# Shaping a minibinder against an ImmA/IrrE family metallo-endopeptidase

The target was an ImmA/IrrE family metallo-endopeptidase from Aerococcaceae, possibly a single domain of the full protein. The binding site spanned several β-strands and neighbouring loops, which presented hydrophobic side chains, exposed backbone and scattered charges.

Target sequence: MRYETIEKAVEKAFKLAESYEPYKIAKNNDVDILDIPLDFDTFGMTIRNHRHSSIILNSLIHENLREFVLCHELGHIFLHKQASTPFMRSVGAPSQVLKIEAEANRFAFELLRNQYEELDFMTKDQIVDYFQLPKYMKDYI

Starting design, a helical minibinder of 90 residues: ESPEEKQLKAFIAVMEKVLKTAPKFSLEALENTEKVFELNEGLADDYIEDFIEEYGDDPGNEELRYQRSAKEFFAANAKRMKRLAEEAKQ

The predicted pose of the binder on its target:
């Protein structure tokens, strides 16, 4: 298995869509996005085979959080070429976060920082609050 | 167990929770949930077809059996969501 750097993966995501906007990235990469009601602890998940990908998003979460979740799931598509697990609100302890989930989180923040210049002027606490993320997510900014 | 099988098991576990609350979903949520099951039935079908083409149809292969079982799960629940959606229109 080979992982690409976060920065190169974001560049690949941008290139085909000519945009950092995650819905445009998904559309231009033939990724289906389906919003359904999931339980409180499940943010979303990427499902794929070698022909097609889909991203399932929790329709009950706040729109800012849903944008972050979509970016996180796109991270799995551009970084990991392999299967992933559901993105969960609760992780137990930060040291228990899987490497591929940590990489998807870093991809999401890098993608969003390219989309929203104002993030460069916000504190980590302000960024997490805006996206309504759990506090541990500050570790990935 | 392959990464694909592990991912599929995790997804099915999520969808089993969804099914517990699905009878209460709005029409729009039922229709979206039906699409999720239909899409994933198709993905399982594609995986099975490609697996057979590359590795042959071994009925004893555990991954192939799991993918077929998952396809049946997705197909059955797509039909269930369609019925619930039709009932919700009334």
């Amino acid at each position: 298995m080979r992982y690409e750097t976060i920065e190169k993966a974001v560049e690949k995501a941008f290139k085909l869509a000519e945009s950092y906007e995650p819905y445009k990235i998904a559309k231009n990469n033939d990724v289906d996005i389906l919003d359904i009601p999931l339980d409180f602890d499940t943010f979303g998940m990427t499902i794929r085979n070698h022909r097609h990908s889909s991203i399932i998003l929790n329709s009950l979460i706040h729109e800012n959080l849903r944008e972050f979740v979509l970016c996180h799931e796109l991270g799995h598509i551009f970084l990991h070429k392999q299967a992933s697990t559901p993105f969960m609100r609760s992780v137990g302890a930060p040291s228990q976060v899987l490497k591929i989930e940590a990489e998807a989180n870093r991809f999401a923040f890098e993608l969003l920082r390219n989309q929203y210049e104002e993030l460069d002027f916000m504190t980590k606490d302000q960024i997490v609050d805006y996206f309504q993320l759990p506090k541990y997510m500050k570790d990935y900014i | 167990e392959s990464p694909e099988e592990k991912q599929l098991k995790a997804f099915i576990a999520v969808m089993e929770k969804v099914l517990k609350t699905a009878p209460k979903f709005s029409l729009e949520a039922l229709e979206n949930t039906e699409k999720v099951f239909e899409l994933n039935e198709g993905l399982a079908d594609d995986y099975i077809e490609d697996f057979i083409e590359e590795y042959g149809d071994d009925p004893g292969n555990e991954e192939l059996r799991y993918q077929r079982s998952a396809k049946e799960f997705f197909a059955a629940n797509a039909k269930r969501m369609k019925r619930l959606a039709e009932e919700a229109k009334q």

The binder met the site through its first two helices and the loop between them. All structures and changes in binding described here were computed, and none was confirmed by measurement. Each step applied swaps to the baseline, the best design up to that point. Swapped residues always belong to the binder, and their partners are marked as the target's.

## 1. Pro3Gly, Gln7Arg and Ala29Leu

In helix 1, Pro3 had no stable partner and Gln7 rested on target Ala83, while Ala29 in helix 2 lay against target Pro37. Together, the swaps seemed to diminish predicted affinity greatly, and they were dropped. No reliable complex emerged, so any crowding by the larger arginine or leucine remained conjecture.

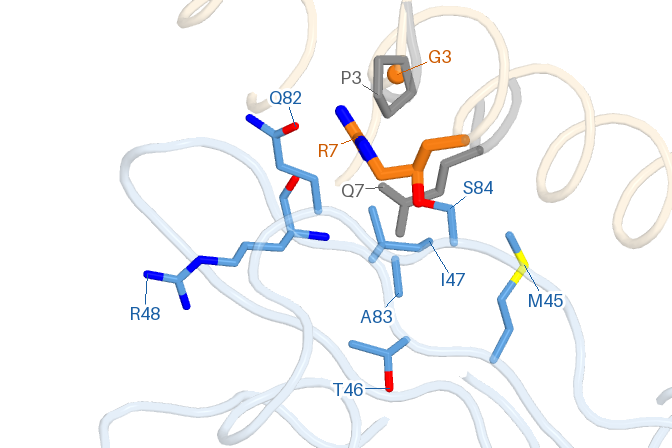
Gln7Arg and Pro3Gly near target Met45 to Arg48 and Gln82 to Ser84, with old side chains in gray, new ones in orange and target residues in blue. Throughout, dashed lines are the polar contacts of just the one model drawn; the text counts only contacts that most of the models share.

## 2. Phe25Val, Lys35Pro and Asp46Tyr

Phe25, in the loop, covered target Pro37. In helix 2, Lys35 leaned on target Leu34 and Asp46 grazed target Asn49. Predicted binding under these swaps was severely impaired, and the baseline stood. The binder could not be placed with confidence. Proline lacks the amide hydrogen a helix needs, making it a plausible but unproven culprit.

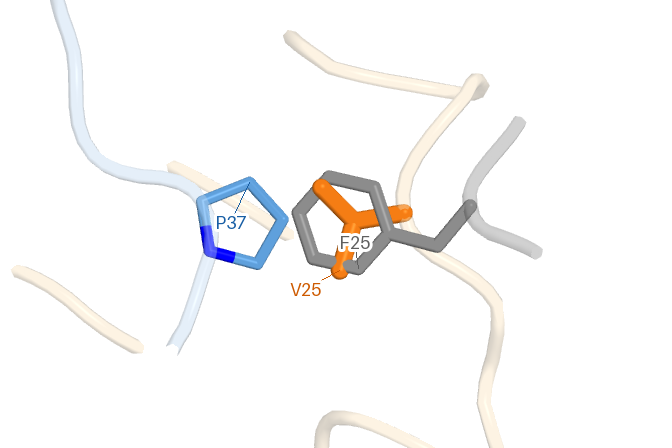
Phe25Val beside target Pro37, with the variant laid onto the earlier pose.

## 3. Phe25Met, Ala29Asp and Asn40Ser

Phe25 and Ala29 both touched target Pro37, and Asn40 in helix 2 sat against target Ile47. Evaluating the trio suggested better binding, and it became the baseline. Met25 and Asp29 kept hold of the proline, whereas Ser40 only brushed the isoleucine. Withdrawing a polar amide from that hydrophobic surface may have helped, although it was not tested alone.

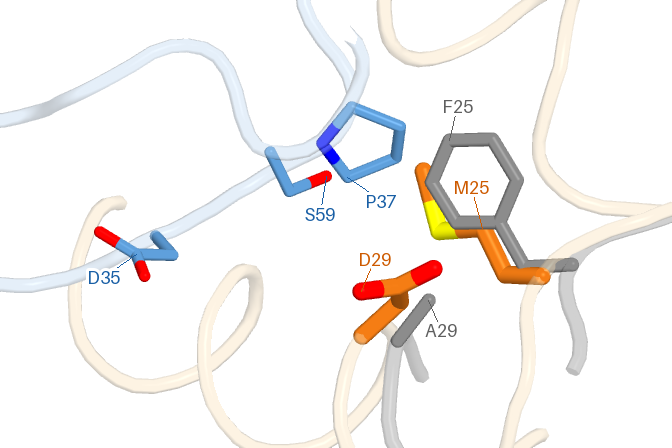
Ala29Asp and Phe25Met near target Asp35, Pro37 and Ser59.

## 4. Met25Phe

This swap restored the original loop residue where methionine had met target Pro37. The variant's predicted affinity was maintained, and Met25 stayed. Phenylalanine covered the same proline, so either large hydrophobic side chain appeared adequate. Helix 1 lost contact with target Ala83 and Pro86 at no evident cost.

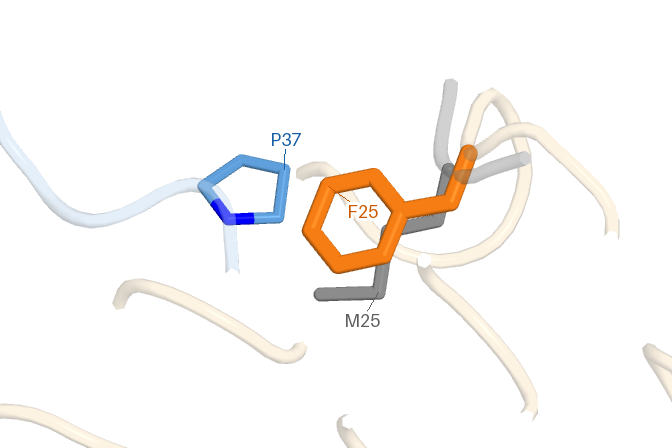
Met25Phe beside target Pro37.

## 5. Asp29Ser

Asp29 also bordered target Pro37. With serine in place, modelled binding was about the same as for the baseline, which was retained. Ser29 made the same contact, implying that the negative charge was dispensable.

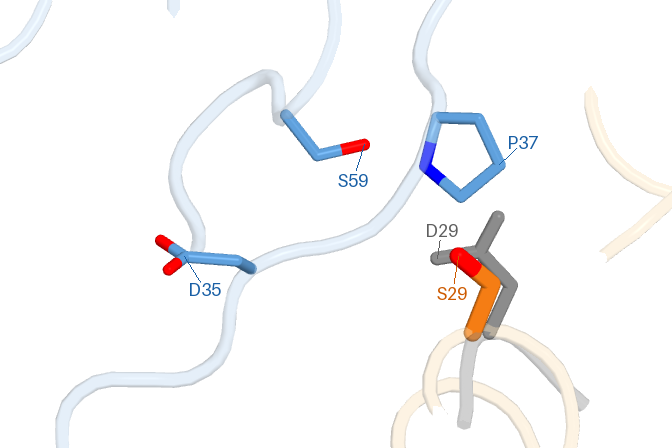
Asp29Ser near target Asp35, Pro37 and Ser59.

## 6. Ala10Leu, Val14Leu, Asp29Glu and Lys35Glu

In helix 1, Ala10 touched target Pro86, and Val14 touched target Thr42 and Pro86. Asp29 and Lys35 lay on target Pro37 and Leu34, respectively. Were the binder to acquire these swaps, the complex was predicted to be as stable as before, so none was adopted.

Both leucines left target Pro86, with Leu14 now meeting target Leu38 and Thr42. Glu29 added a hydrogen bond to target Ser59, and helix 1 reached target Phe87, but Glu35 approached the like-charged target Asp32. Gains and losses may have cancelled.

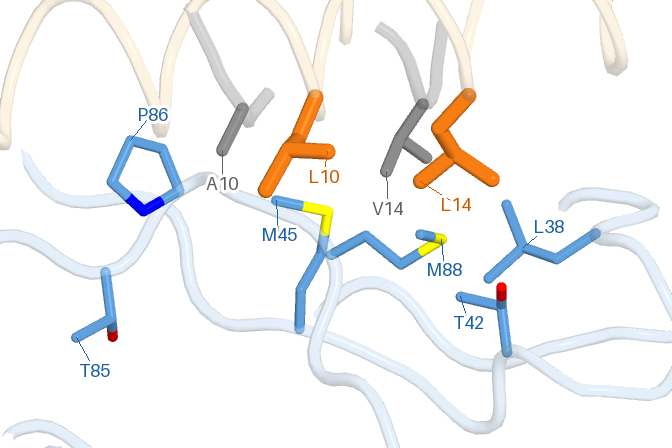
Val14Leu and Ala10Leu near target Leu38, Thr42, Met45 and Pro86.

## 7. Glu4Asp

Glu4, early in helix 1, had no consistent partner. Shortening it seemed to leave predicted affinity intact, and the baseline was unchanged. Asp4 merely skimmed target Ala83, as befitted a peripheral position.

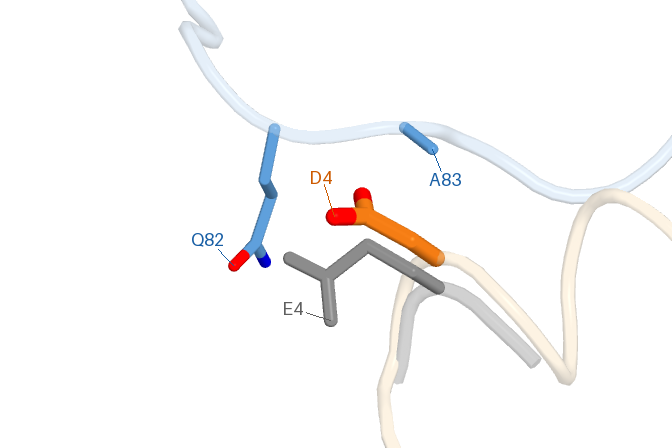
Glu4Asp near target Gln82 and Ala83.

## 8. Phe11Leu, Met15Glu, Asn32Phe and Leu39Glu

In helix 1, Phe11 lay over target Met45 and Ile47, and Met15 over target Ile36. In helix 2, Asn32 hydrogen-bonded to the backbone of target Asp35, and Leu39 met target Ile47. Computed binding under these swaps was greatly impaired, and they were discarded. The binder shifted, and all the swapped positions lost their partners. Charges facing hydrophobic strands and the missing hydrogen bond were both likely contributors.

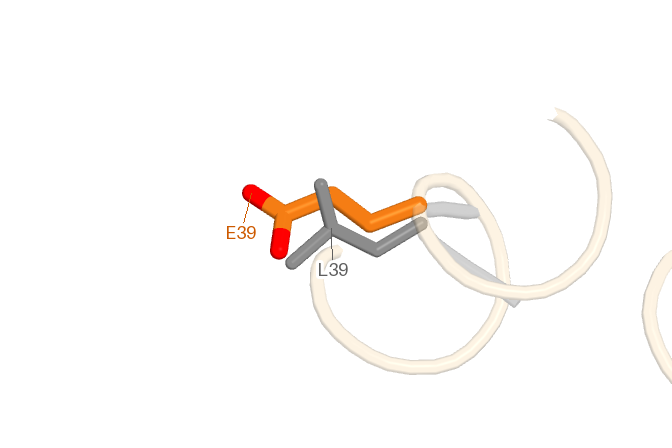
Leu39Glu, with the old binder laid onto the new pose and no target residue close enough to draw.

## 9. Phe11Gln, Ser40Gly, Asp46Ser and Ala88Lys

Phe11 spanned target Met45 and Ile47, Ser40 and Asp46 lightly touched target Ile47 and Asn49, respectively, and Ala88 in helix 3 had no partner. Assessment of the set suggested better binding, and it was carried forward.

Gln11 kept only target Met45, Gly40 and Ser46 remained marginal, and Lys88 made no contact. However, Ala10 gained target Thr85 and Met15 gained target Met45. Removing bulk perhaps let helix 1 settle closer, but no single swap could be credited.

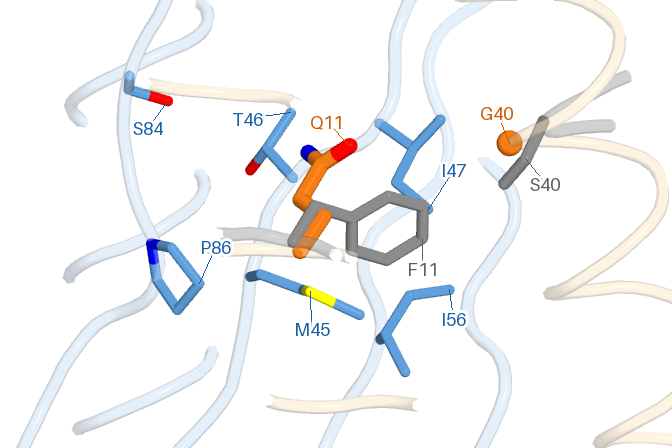
Phe11Gln and Ser40Gly near target Met45, Thr46, Ile47 and Pro86.

## 10. Lys17Ala, Lys35Glu and Leu39Tyr

Lys17 in helix 1 formed a salt bridge with target Asp39. Lys35 rested on target Leu34, and Leu39 on target Ile47 and Ser54. The variant's predicted affinity decreased sharply, and it was set aside.

Ala17 could not form the bridge. Tyr39 left target Ile47 for Leu34 and hydrogen-bonded to target Asp32, while Glu35 kept its contact. Since Glu35 had been tolerated in step 6, the other swaps were likelier causes.

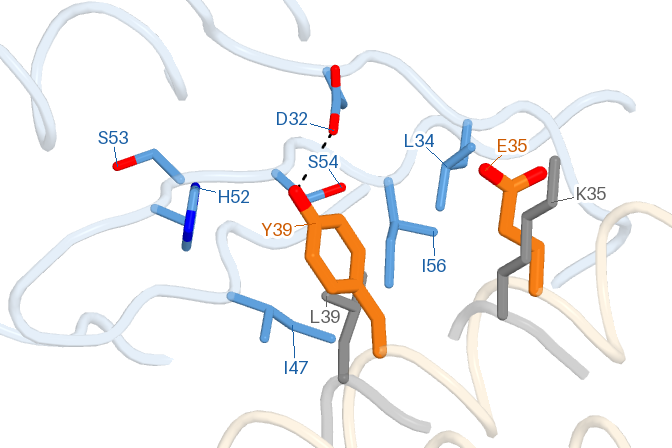
Leu39Tyr and Lys35Glu near target Asp32, Leu34, Ile47 and Ser54.

## 11. Ala10Val, Met25Ile and Thr33Ile

Ala10 fitted against target Thr85 and Pro86, Met25 covered target Pro37, and Thr33 in helix 2 grazed target Ile36 and Pro37. With these swaps in place, modelled binding was far weaker than for the baseline, which stood.

Ile33 engaged its neighbours more fully, but Ile25 lost the proline, Val10 lost the threonine, and both Gln11 and Met15 left target Met45. The β-branched side chains may have held the binder away from the surface.

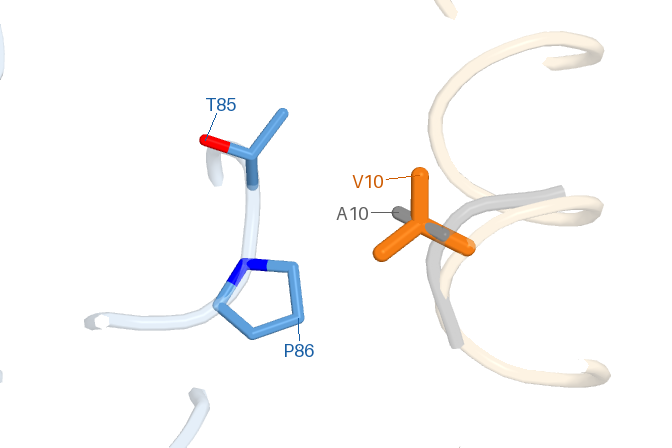
Ala10Val beside target Thr85 and Pro86.

## 12. Gln7Glu, Gln11Asn, Thr21Val and Met25Ala

Gln7 touched target Ala83 and hydrogen-bonded to the backbone of target Ser84. Gln11 met target Met45, Thr21 in helix 1 had no partner, and Met25 lay on target Pro37. The swaps were expected to make the complex less stable and were not kept.

Glu7 gained a salt bridge with target Arg48, Asn11 bonded to the backbone of target Thr46, and Val21 stayed free. These polar gains apparently failed to offset Ala25 losing the proline and Ala10 losing target Thr85.

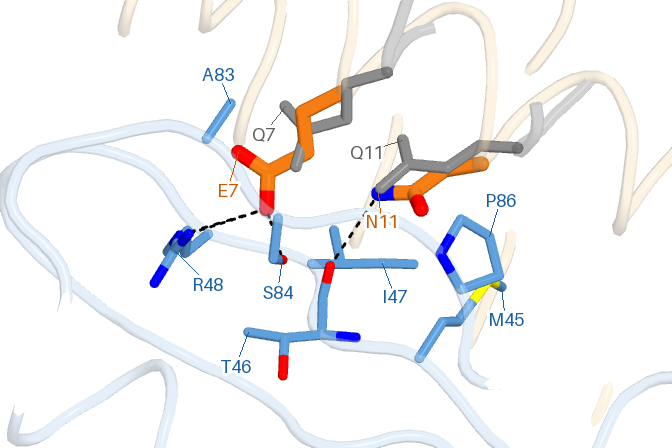
Gln7Glu and Gln11Asn near target Met45, Thr46, Arg48, Ala83 and Ser84.

## 13. Tyr47Glu

Tyr47 in helix 2 made glancing contact with target Ala83. The swap seemed to leave computed affinity intact, and tyrosine remained. Glu47 touched target Asn49 and His50 just as lightly, suggesting that this position contributed little.

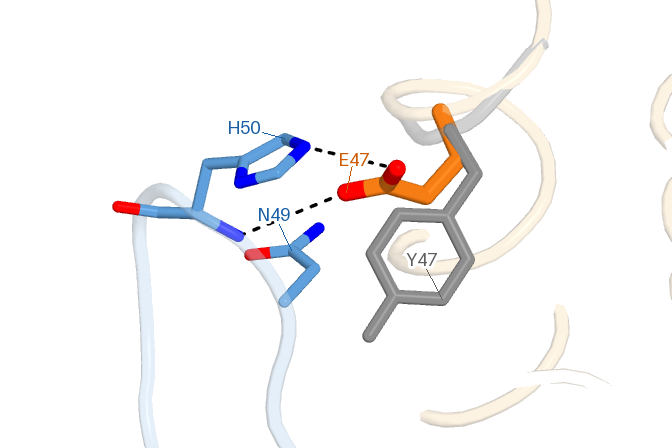
Tyr47Glu near target Asn49 and His50, with the old binder laid onto the new pose.

## 14. Pro3Ser, Val18Ser, Asn32Tyr and Leu43Trp

Pro3 brushed target Ala83, Val18 in helix 1 met target Leu38, Asn32 bonded to the backbone of target Asp35, and Leu43 in helix 2 lay on target Ile47. Predicted binding under these swaps was severely impaired, and they were rejected. No dependable arrangement was found. Lost hydrophobic contact, lost hydrogen bonding or tryptophan's bulk could each have contributed.

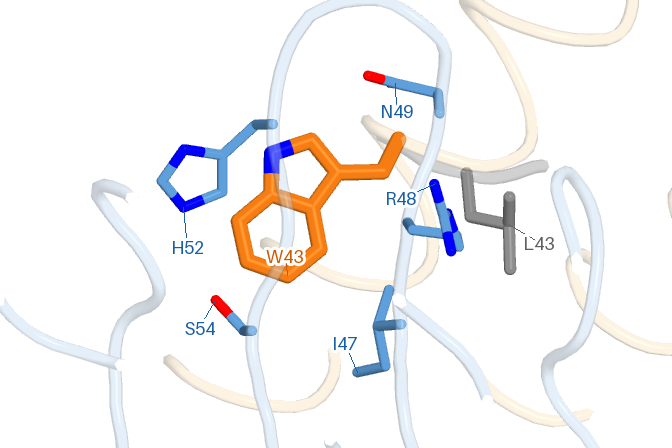
Leu43Trp near target Ile47, Arg48, Asn49, His52 and Ser54.

## 15. Gln7Gly

Gln7 lay along target Ala83 and Ser84, bonding to the latter's backbone. Evaluating glycine here suggested unchanged binding, and glutamine was retained. Gly7 only skimmed target Ser84 and Thr85, so the hydrogen bond seemed inessential, perhaps because water could replace it at the interface's edge.

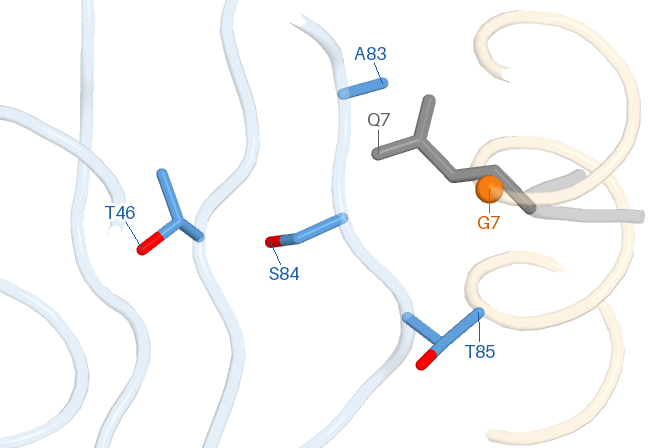
Gln7Gly near target Thr46, Ala83, Ser84 and Thr85.

## 16. Gln7Thr, Val18Trp and Asp29Asn

Gln7 contacted target Ala83 and Ser84, Val18 target Leu38, and Asp29 target Pro37. The variant's predicted affinity decreased greatly, and the baseline held. Its placement was too uncertain to read contacts. Positions 7 and 29 had each tolerated a single swap, so suspicion fell on tryptophan overfilling the space at position 18.

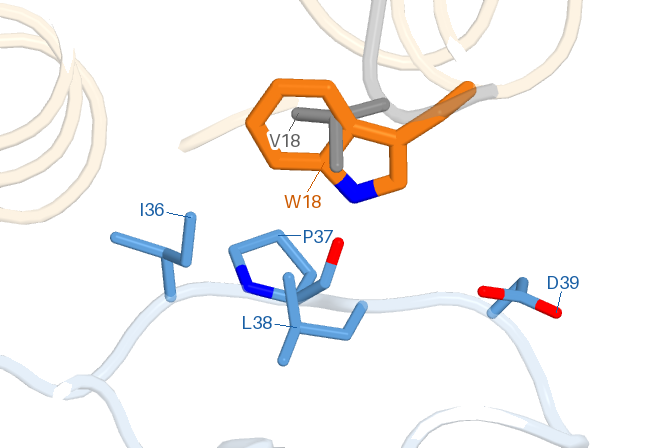
Val18Trp near target Ile36 to Asp39, with the variant laid onto the earlier pose.

## 17. Met15Gln, Asn32Phe, Lys35Asn and Tyr47His

Met15 bridged target Ile36 and Met45, Asn32 bonded to the backbone of target Asp35, Lys35 leaned on target Leu34, and Tyr47 grazed target Ala83. With these swaps in place, modelled binding was much weaker than for the baseline, and none was kept. No credible complex formed. As in step 8, a polar residue at position 15 accompanied an aromatic one at 32, leaving their effects inseparable.

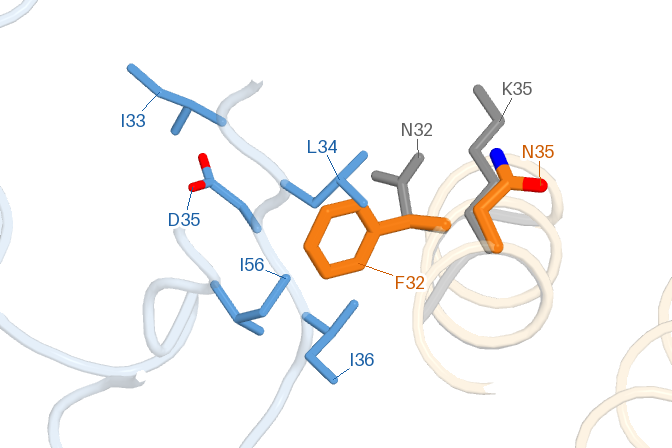
Asn32Phe and Lys35Asn near target Ile33 to Ile36 and Ile56, with the variant laid onto the earlier pose.

## 18. Glu38Leu

Glu38 in helix 2 had no stable target contact. On acquiring leucine, the binder was predicted to form a more stable complex, and this became the baseline. The new side chain had no partner either, yet Gln7 gained a hydrogen bond to the backbone of target Thr46, and Gln11 reached target Pro86. The effect was presumably indirect, and the contacts did not reveal how it arose.

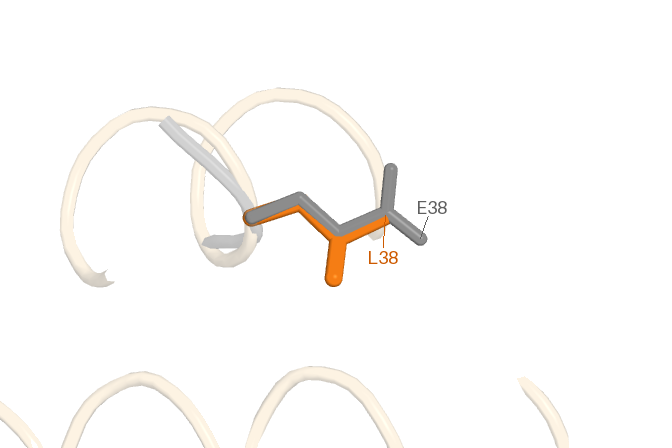
Glu38Leu, with no target residue close enough to draw.

## 19. Lys6Val, Gln11Glu and Lys17Arg

Lys6 in helix 1 brushed target Thr85. Gln11 touched target Met45 and Pro86 and bonded to the backbone of target Thr46, while Lys17 paired with target Asp39. The swaps seemed to diminish predicted affinity and were not adopted.

Val6 remained marginal, and Arg17 kept the salt bridge while adding a hydrogen bond to target Thr42. Glu11 retained only target Met45, and both Gln11's and Gln7's bonds to target Thr46 disappeared. A carboxylate, unable to donate to a backbone carbonyl, was the likeliest liability.

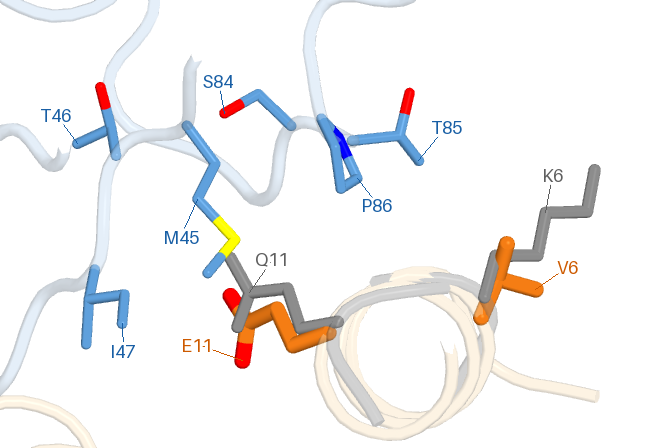
Gln11Glu and Lys6Val near target Met45, Thr46, Thr85 and Pro86.

## What the predictions favored

The best design came from step 18 and differed from the start by Phe11Gln, Phe25Met, Ala29Asp, Glu38Leu, Asn40Gly, Asp46Ser and Ala88Lys. Its predicted binding was far better, and its interface was modelled with confidence.

Final design: ESPEEKQLKAQIAVMEKVLKTAPKMSLEDLENTEKVFLLGEGLADSYIEDFIEEYGDDPGNEELRYQRSAKEFFAANAKRMKRLAEEKKQ

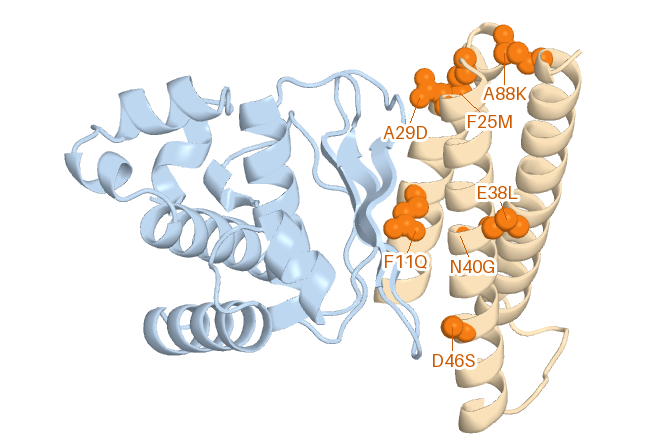
The final complex, with the target in pale blue, the binder in pale orange and side chains that differ from the start as orange spheres.

The predictions favored moderately sized hydrophobic residues against the target's strands and the adjoining loop. Binder Met15 covered target Ile36 and Met45, Val18 met target Leu38, Val36 lay on target Leu34, Ile36 and Ile56, and Leu39 and Leu43 shared target Ile47. Target Pro37 suited methionine or phenylalanine at position 25, while Ala10 and Val14 fitted against target Pro86.

Around this core, the favored polar groups were Asn32 and Gln11, bonding to the backbones of target Asp35 and Thr46, and a positive charge at position 17 facing target Asp39. The best design also had glycine at 40 and leucine at 38, the latter being the only swap shown to help by itself. Positions 4, 7, 29 and 47 each tolerated a single replacement.

The predictions disfavored polar or charged residues at 15, aromatics at 18, 32, 39 and 43, short or β-branched residues at 25, glutamate at 11 or 39, and proline within helix 2. Because these swaps came only in combination, they marked risks whose individual costs remained unknown.